# Mutating a nanobody against HPr

The target is the phosphocarrier protein HPr from Desulfovibrionaceae: MNSQATRHEDSGEPPAVLRHVCVLDEMGLHARPAARLAQEAQKFSADIRLVSGKQEVDAKSILDILTLAVGNGAKVAIKAVGEDAEEAIEHLERLFRNKFQED

The starting binder is a nanobody, numbered sequentially along its chain: QVQLQESGGGLVQAGGSLRLSCAASERILGDYVIGWFRQGPGKEREFAAAISWEFGFTYYADSVKGRFTISRDNDKNTVYLQMNSLKPDDTAVYYCAAVSATGTVNFNRPRSYDYWGQGTQVTVSS

Computed backbone of the complex, before any changes:
Amino acid sequence: MNSQATRHEDSGEPPAVLRHVCVLDEMGLHARPAARLAQEAQKFSADIRLVSGKQEVDAKSILDILTLAVGNGAKVAIKAVGEDAEEAIEHLERLFRNKFQED
Amino acid sequence: QVQLQESGGGLVQAGGSLRLSCAASERILGDYVIGWFRQGPGKEREFAAAISWEFGFTYYADSVKGRFTISRDNDKNTVYLQMNSLKPDDTAVYYCAAVSATGTVNFNRPRSYDYWGQGTQVTVSS
């Protein structure tokens, strides 16, 4: 009998997700939006990075976000890796779209 | 429509190096992600590496980290995969693929990509 399927559930590679966003806040990613972004990003288990030009920083760190020094109109990519990466990116994209004015 | 063409495959001894190229038929837009995937004998197509065209960030599968390097040349509209310290397990058909990141993209999964090359064979002998 050779009915064995060598099936492996692919549980080794976590979702790796990317989305381009734009900084709509007139003052850019200054201290207040940076704090909100980091707080919301911390709600997810995924590793979340912000990418601008050649810089890539931890989206869960206010200080790291501030080092990007991105202004109004800047294009940024959100990169997330982990089980909840898709949910995280969709949530964070809404923050960018709403100028961090949730709730 | 973007057409992708891989080149640079061949036979190499274990421990050797090879550089793959992926040339695009049209100017690659900045919001694209370019990925390399591979399919070994009897295996499903798996992620190897990806690069964001505009931002230049890279991401690698654990199986190739430290051995493979993805890069791009804007002037030549080309993505490269430098493969070092090759092992017999790296034997596969290597495909490049492209997708726009204007929406949310799971860039390490083949089904997220819209455009695919025809593949180039890499064979690593012991």

The site centres on the target strand from Ala16 to His20. The binder's CDR3 runs alongside it, making backbone hydrogen bonds, while CDR2 lays aromatic side chains across the sheet, reaching target Val51, Ala77 and Lys79.

Nothing here was measured: all structures and effects on binding are model predictions. Each mutant is built on and compared with the incumbent, the best design so far.

## Glutamine in place of Val105

Val105 in CDR3 pairs its backbone with target Leu18. The mutant is a far poorer predicted binder, and the model cannot place it reliably. Valine favors extended strands, so glutamine may loosen the pairing.

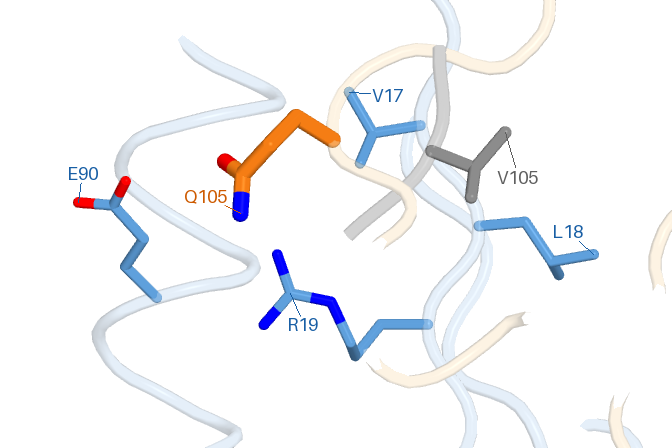
Glutamine (orange) in place of Val105 (gray), with target Val17, Leu18, Arg19 and Glu90 (blue). Here and below, any dashes link polar atoms that lie close in one sampled model; the discussion ignores those that don't recur across predictions.

## Isoleucine, leucine and asparagine in place of Val33, Thr58 and Phe107

Val33 grazes target Leu18, and Thr58 has no lasting contact. Phe107 shares a backbone hydrogen bond with target Ala16 and rests against Ala16, Val17, Leu18 and Lys79.

The mutant badly underperforms in silico, with no trustworthy binding geometry. A polar asparagine may suit that greasy patch poorly, but the three effects cannot be separated.

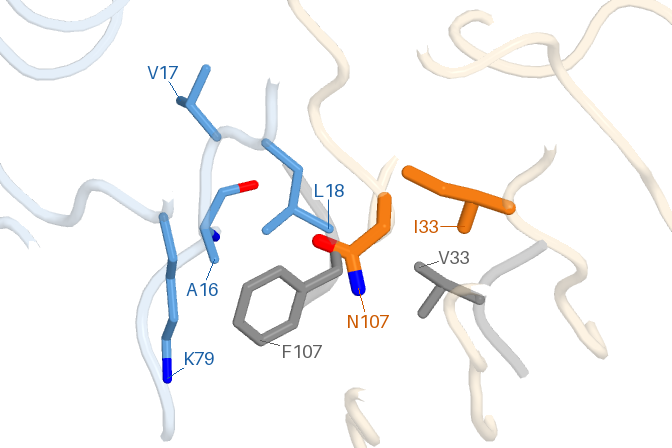
Asparagine in place of Phe107 and isoleucine in place of Val33, with target Ala16, Val17, Leu18 and Lys79.

## Threonine in place of Gly103

Gly103 in CDR3 only brushes target Leu18 and Arg19. The mutant is a better predicted binder and becomes the incumbent. Its contacts are unchanged and do not explain the gain; threonine may stiffen the loop in a useful shape.

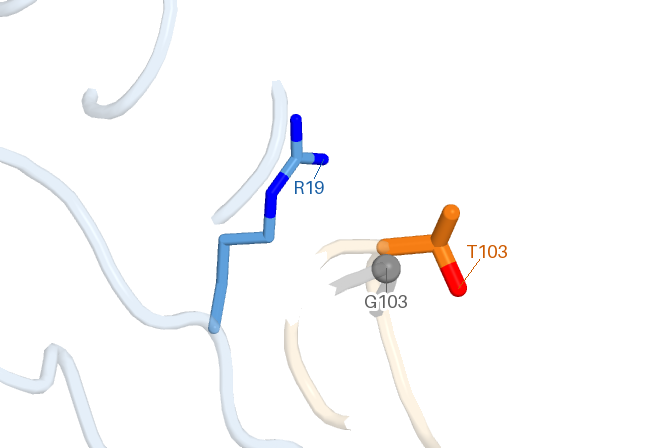
Threonine in place of Gly103, with target Arg19.

## Serine in place of Thr102

Thr102 makes a backbone hydrogen bond to target Arg19. Predicted binding is about level, so the incumbent stays. Serine keeps the bond, suggesting that threonine's methyl group matters little, though binder Asp31 loses its hydrogen bond to target His20.

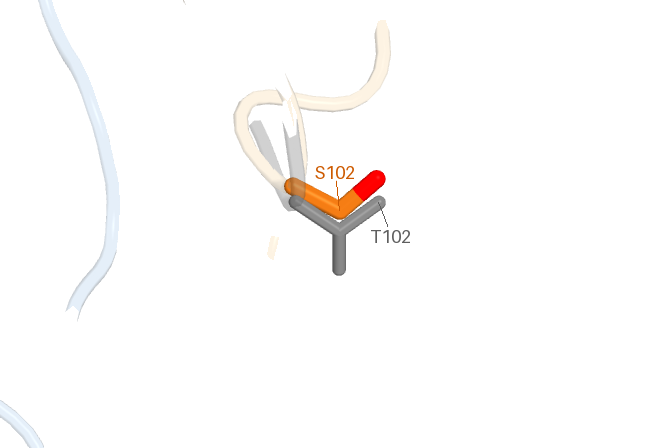
Serine in place of Thr102, with no target residue close enough to draw.

## Leucine, tyrosine and glutamine in place of Phe55, Asn108 and Arg109

Phe55 in CDR2 nestles among target His20, Val51, Ser52, Lys75, Val76 and Ala77. Asn108 hydrogen-bonds to the backbone of target Pro14 and Ala16, while Arg109 skims target Glu9.

This is a much poorer predicted binder, and its placement is uncertain. Two well-connected side chains change together, so neither can take the blame alone.

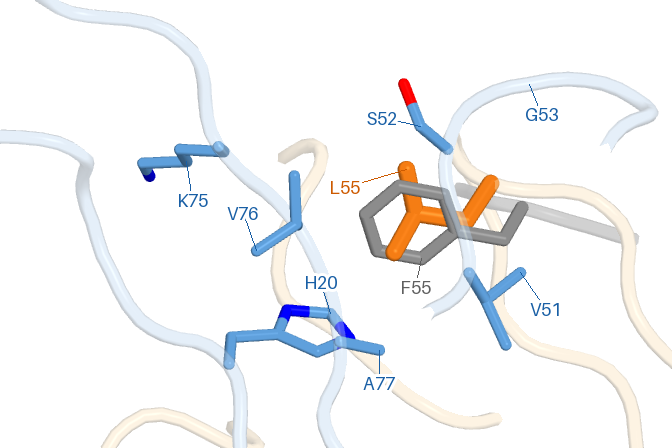
Leucine in place of Phe55, with target His20, Val51, Ser52, Lys75, Val76 and Ala77.

## Methionine in place of Phe107

Phe107 covers target Ala16 through Leu18 and reaches Lys79. The mutant outperforms the incumbent in silico and replaces it.

Methionine keeps the backbone bond and the contacts with target Ala16 and Leu18, but leaves Val17 and Lys79. Binder Phe57 gains target Ala77, while Tyr59 and Asn108 lose contacts. A flexible hydrophobic chain may fit here more easily than a rigid ring.

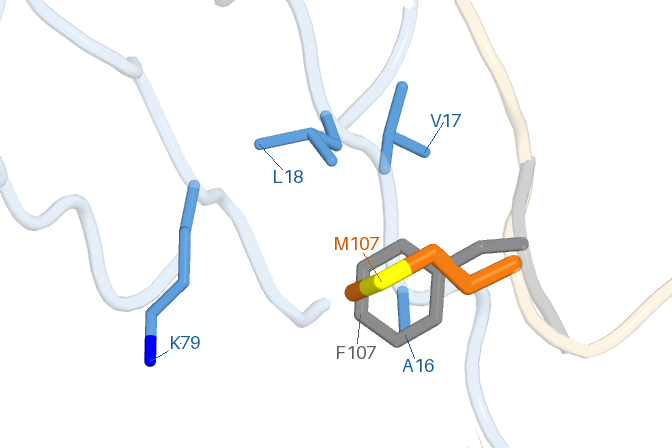
Methionine in place of Phe107, with target Ala16, Val17, Leu18 and Lys79.

## Threonine in place of Val33

Val33 in CDR1 lies just within reach of target Leu18. Despite the similar shape, the mutant is a far poorer predicted binder. Threonine still grazes that leucine, but binder Asp31 loses target His20 and binder Phe57 loses Ala77. The hydroxyl may disturb the packing that supports the loops.

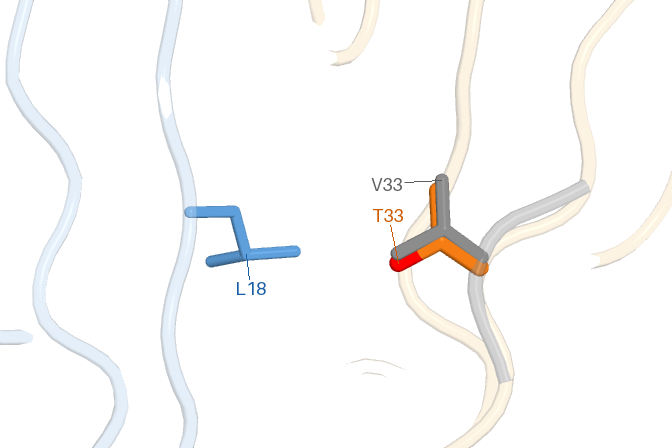
Threonine in place of Val33, with target Leu18.

## Valine, phenylalanine and tryptophan in place of Phe57, Ala101 and Thr102

Phe57 touches target Leu18, Val51, Ala77 and Lys79. Ala101 sits against target Leu18 and His20, pairing backbones with the latter, and Thr102 bonds to target Arg19.

In silico, the mutant underperforms by a wide margin. Valine no longer reaches target Ala77, and both CDR3 hydrogen bonds disappear. The large rings may pry the strands apart, although no mutation is isolated.

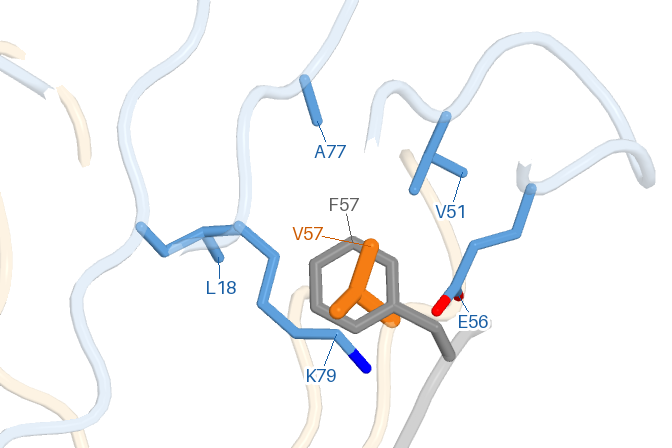
Valine in place of Phe57, with target Leu18, Val51, Ala77 and Lys79.

## Serine in place of Gly30

Gly30 in CDR1 has only marginal contact with target His20. The mutant is predicted to bind about as well and is not kept. Serine adds a hydrogen bond to target Lys75, which may do little more than replace one to water.

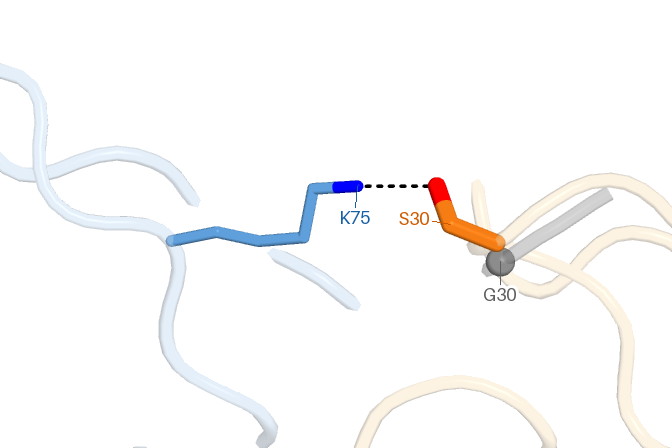
Serine in place of Gly30, with target Lys75.

## Glutamine, tyrosine and glutamate in place of Asp31, Phe57 and Tyr59

Asp31 hydrogen-bonds to target His20 and forms a salt bridge with Lys75. Phe57 spans the target sheet around Leu18, and Tyr59 leans on target Ala16.

The result is a much poorer predicted binder. Glutamine loses both polar links, and tyrosine bonds to target Lys79 but abandons Leu18, Val51 and Ala77. Glutamate still meets target Ala16. Lost hydrophobic coverage is one plausible cause among several.

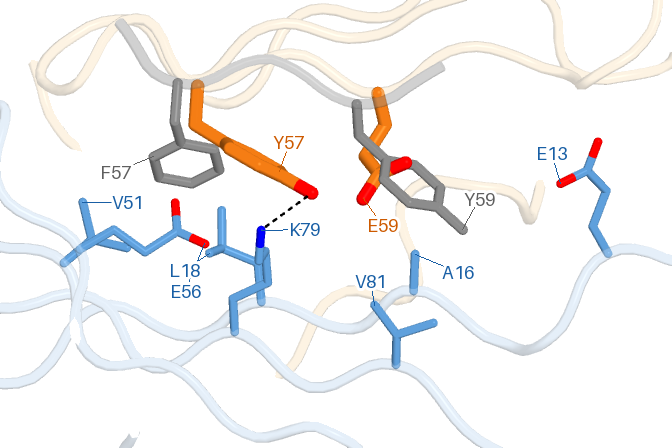
Tyrosine in place of Phe57 and glutamate in place of Tyr59, with target Ala16, Leu18, Val51, Lys79 and Val81.

## Serine, serine and threonine in place of Asp31, Thr102 and Asn106

Asp31 engages target His20 and Lys75, Thr102 bonds to target Arg19, and Asn106 touches target Val17. The mutant outperforms in silico, and all three mutations carry forward.

Ser31 gives up the salt bridge and hydrogen bond, while Ser102 keeps its backbone bond. Thr106 touches target Pro15 as well as Val17, and binder Asn108, Tyr59 and Asp62 gain contacts nearby. A closer fit at this end of the strand may explain the gain, but no single mutation can be credited.

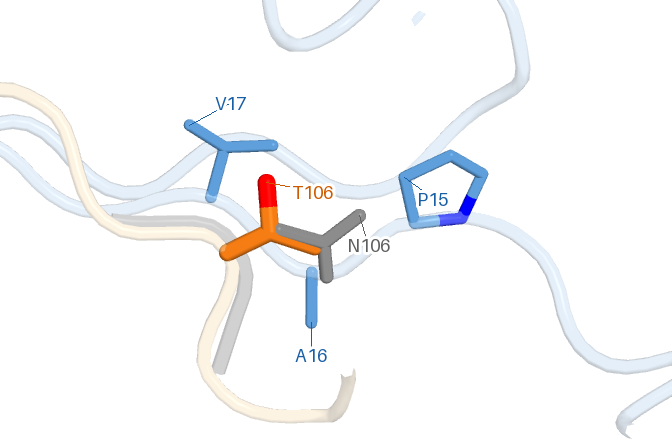
Threonine in place of Asn106, with target Pro15, Ala16 and Val17.

## Valine, threonine and leucine in place of Gly30, Ser31 and Phe55

Gly30 and Ser31 skim target His20, while Phe55 fills its broad pocket, which now includes target Gly53. The mutant is a far poorer predicted binder. Val30 makes no stable contact, Thr31 stays peripheral, and Leu55 retains only target His20 and Ala77. The underfilled pocket is the likeliest cause.

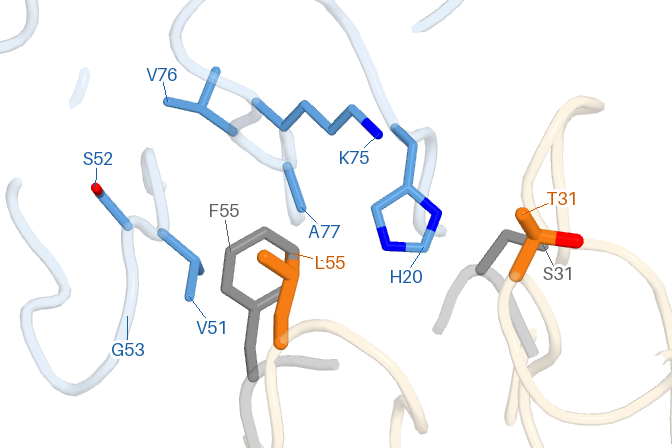
Leucine in place of Phe55 and threonine in place of Ser31, with target His20, Val51, Lys75 and Ala77.

## Valine in place of Phe55

Phe55 bridges target His20 and the stretches from Val51 to Gly53 and Lys75 to Ala77. This mutant underperforms heavily in silico. Valine just grazes target His20 and Gly53, apparently too short for the pocket, and new hydrogen bonds elsewhere do not compensate.

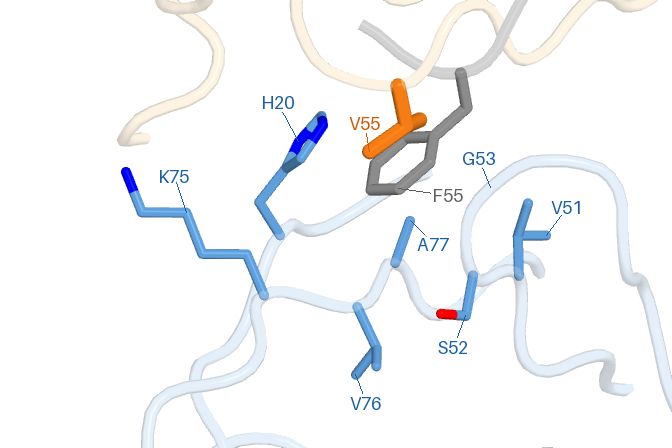
Valine in place of Phe55, with target His20, Val51, Gly53, Lys75 and Ala77.

## Phenylalanine in place of Asn108

Asn108 bonds to the backbone of target Pro14 and Ala16 and touches Pro15. The mutant is a much poorer predicted binder. The ring lies against target Glu13 and Ala16, but both hydrogen bonds vanish. This exposed backbone probably needs a polar partner.

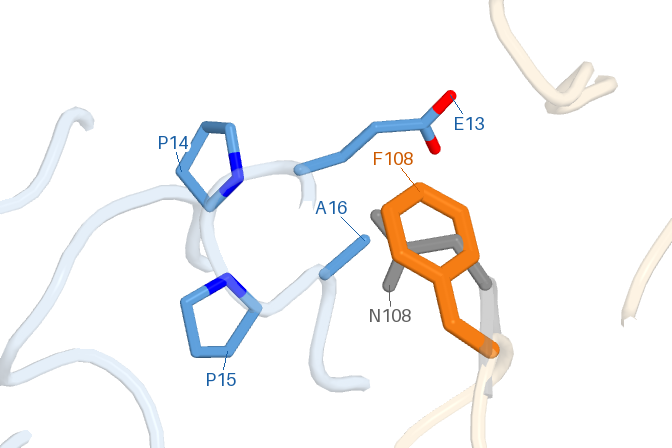
Phenylalanine in place of Asn108, with target Glu13, Pro14, Pro15 and Ala16.

## Tyrosine in place of Ser31

Ser31 lightly touches target His20. In silico, the mutant underperforms severely. Tyrosine adds no substantial contact, while binder Ala101 and Thr104 lose their hydrogen bonds to target His20 and Arg19. Its bulk may displace CDR3.

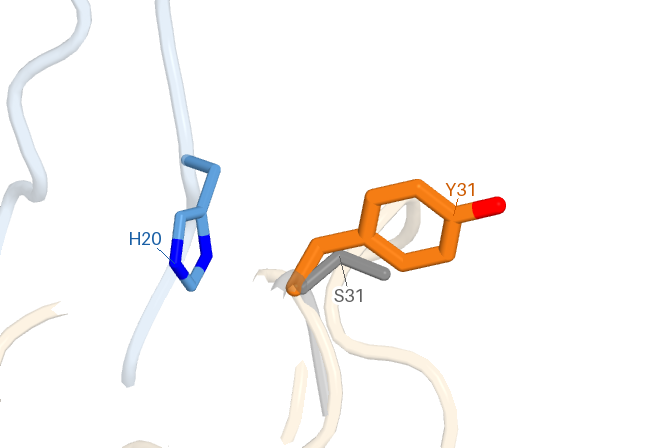
Tyrosine in place of Ser31, with target His20.

## Valine, isoleucine and glycine in place of Phe57, Val105 and Asn108

Phe57 covers target Leu18, Val51 and Lys79, Val105 pairs with target Leu18, and Asn108 holds the target backbone at Pro14 and Ala16.

Together, the mutations give a far poorer predicted binder. Isoleucine keeps the pairing and adds contact with target Leu18, but valine loses that leucine and glycine loses both hydrogen bonds. Either loss could be responsible.

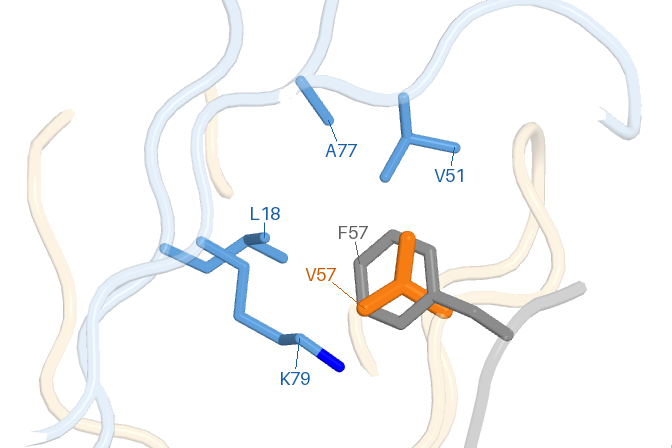
Valine in place of Phe57, with target Leu18, Val51, Ala77 and Lys79.

## Leucine in place of Phe55

Here the ring between target His20, Val51 and Ala77 is swapped for leucine with no other mutation. The mutant underperforms sharply in silico. Leucine again reaches only target His20 and Ala77, and CDR3 loses hydrogen bonds to His20 and Arg19. Hydrophobicity alone seems insufficient, and this mutation could account for both earlier combinations containing it.

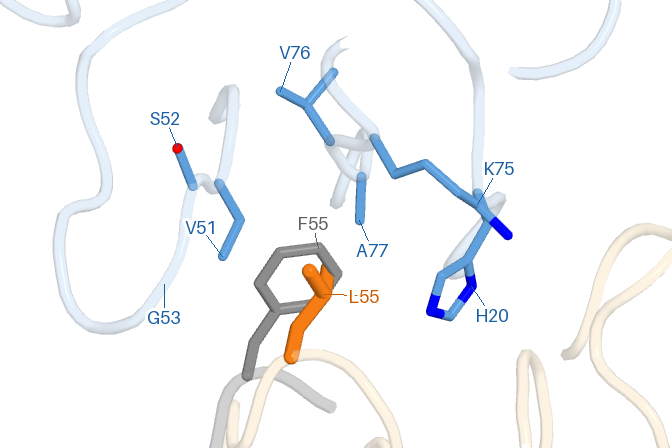
Leucine in place of Phe55, with target His20, Val51, Ser52, Lys75 and Ala77.

## Tyrosine in place of Phe55

Phe55 contacts target Val51 through Gly53 on one side of its pocket and Lys75 through Ala77 on the other. The mutant is a much poorer predicted binder.

Tyrosine bonds to the backbone of target Lys75 but leaves the Val51 side, and binder Ala101 loses its pairing with target His20. Accommodating the hydroxyl probably shifts the ring.

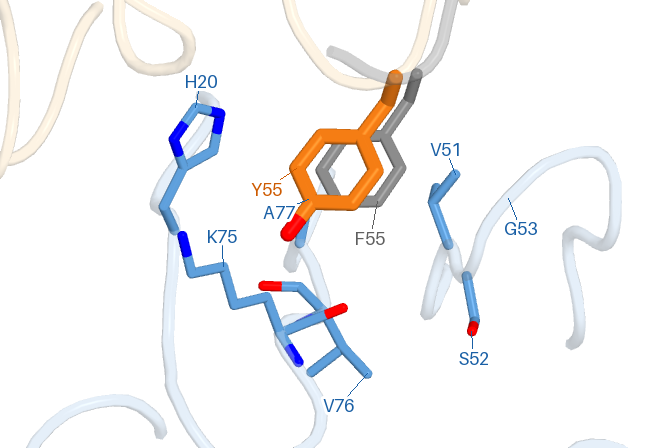
Tyrosine in place of Phe55, with target His20, Val51, Lys75, Val76 and Ala77.

## Tyrosine in place of Ala101

Ala101 tucks against target Leu18 and His20 and pairs with the histidine's backbone. The mutant greatly underperforms in silico. Tyrosine touches both residues but loses the backbone bond, as phenylalanine did, and binder Thr104 lets go of target Arg19. There seems to be too little room for a ring.

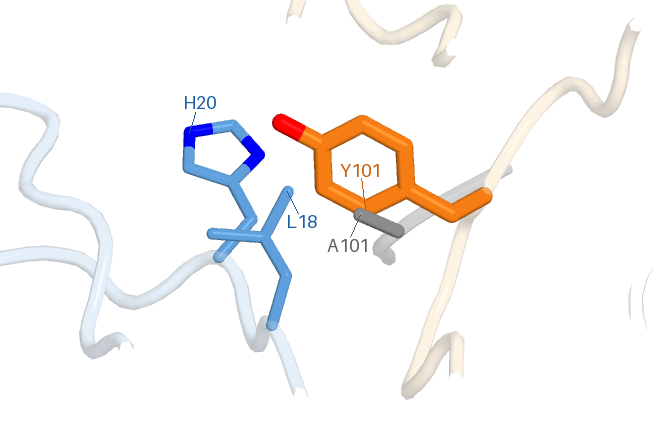
Tyrosine in place of Ala101, with target Leu18 and His20.

## What HPr asks of a binder

The best design carries Ser31, Ser102, Thr103, Thr106 and Met107. It is a far better predicted binder than the start, with a confidently modelled interface: QVQLQESGGGLVQAGGSLRLSCAASERILGSYVIGWFRQGPGKEREFAAAISWEFGFTYYADSVKGRFTISRDNDKNTVYLQMNSLKPDDTAVYYCAAVSASTTVTMNRPRSYDYWGQGTQVTVSS

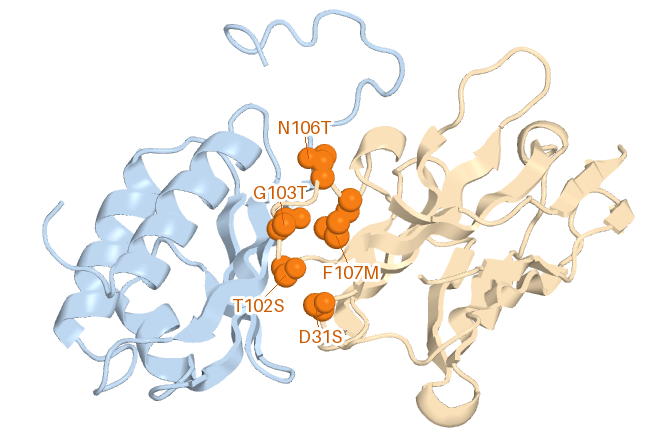
The final complex, with the target pale blue, the binder pale orange and the side chains that differ from the start as orange spheres.

The predictions favor a CDR3 that pairs with target Ala16, Leu18 and His20 through binder positions 107, 105 and 101. They prefer flexible, hydrophobic methionine at 107, valine over glutamine at 105, and small alanine at 101. Threonine beats glycine at 103, and Asn108 supplies a polar partner for the target backbone.

In CDR2, they favor phenylalanine at 55, where smaller side chains and tyrosine all fare much worse. Phe57 appears useful for covering target Leu18 and Val51, though it was never changed alone. In CDR1, they favor serine over tyrosine at 31 and valine over threonine at 33.

The changes to avoid, on these predictions, are large rings at 31, 101 or 108, and any that buy a new hydrogen bond at the cost of strand pairing or the fit of Phe55.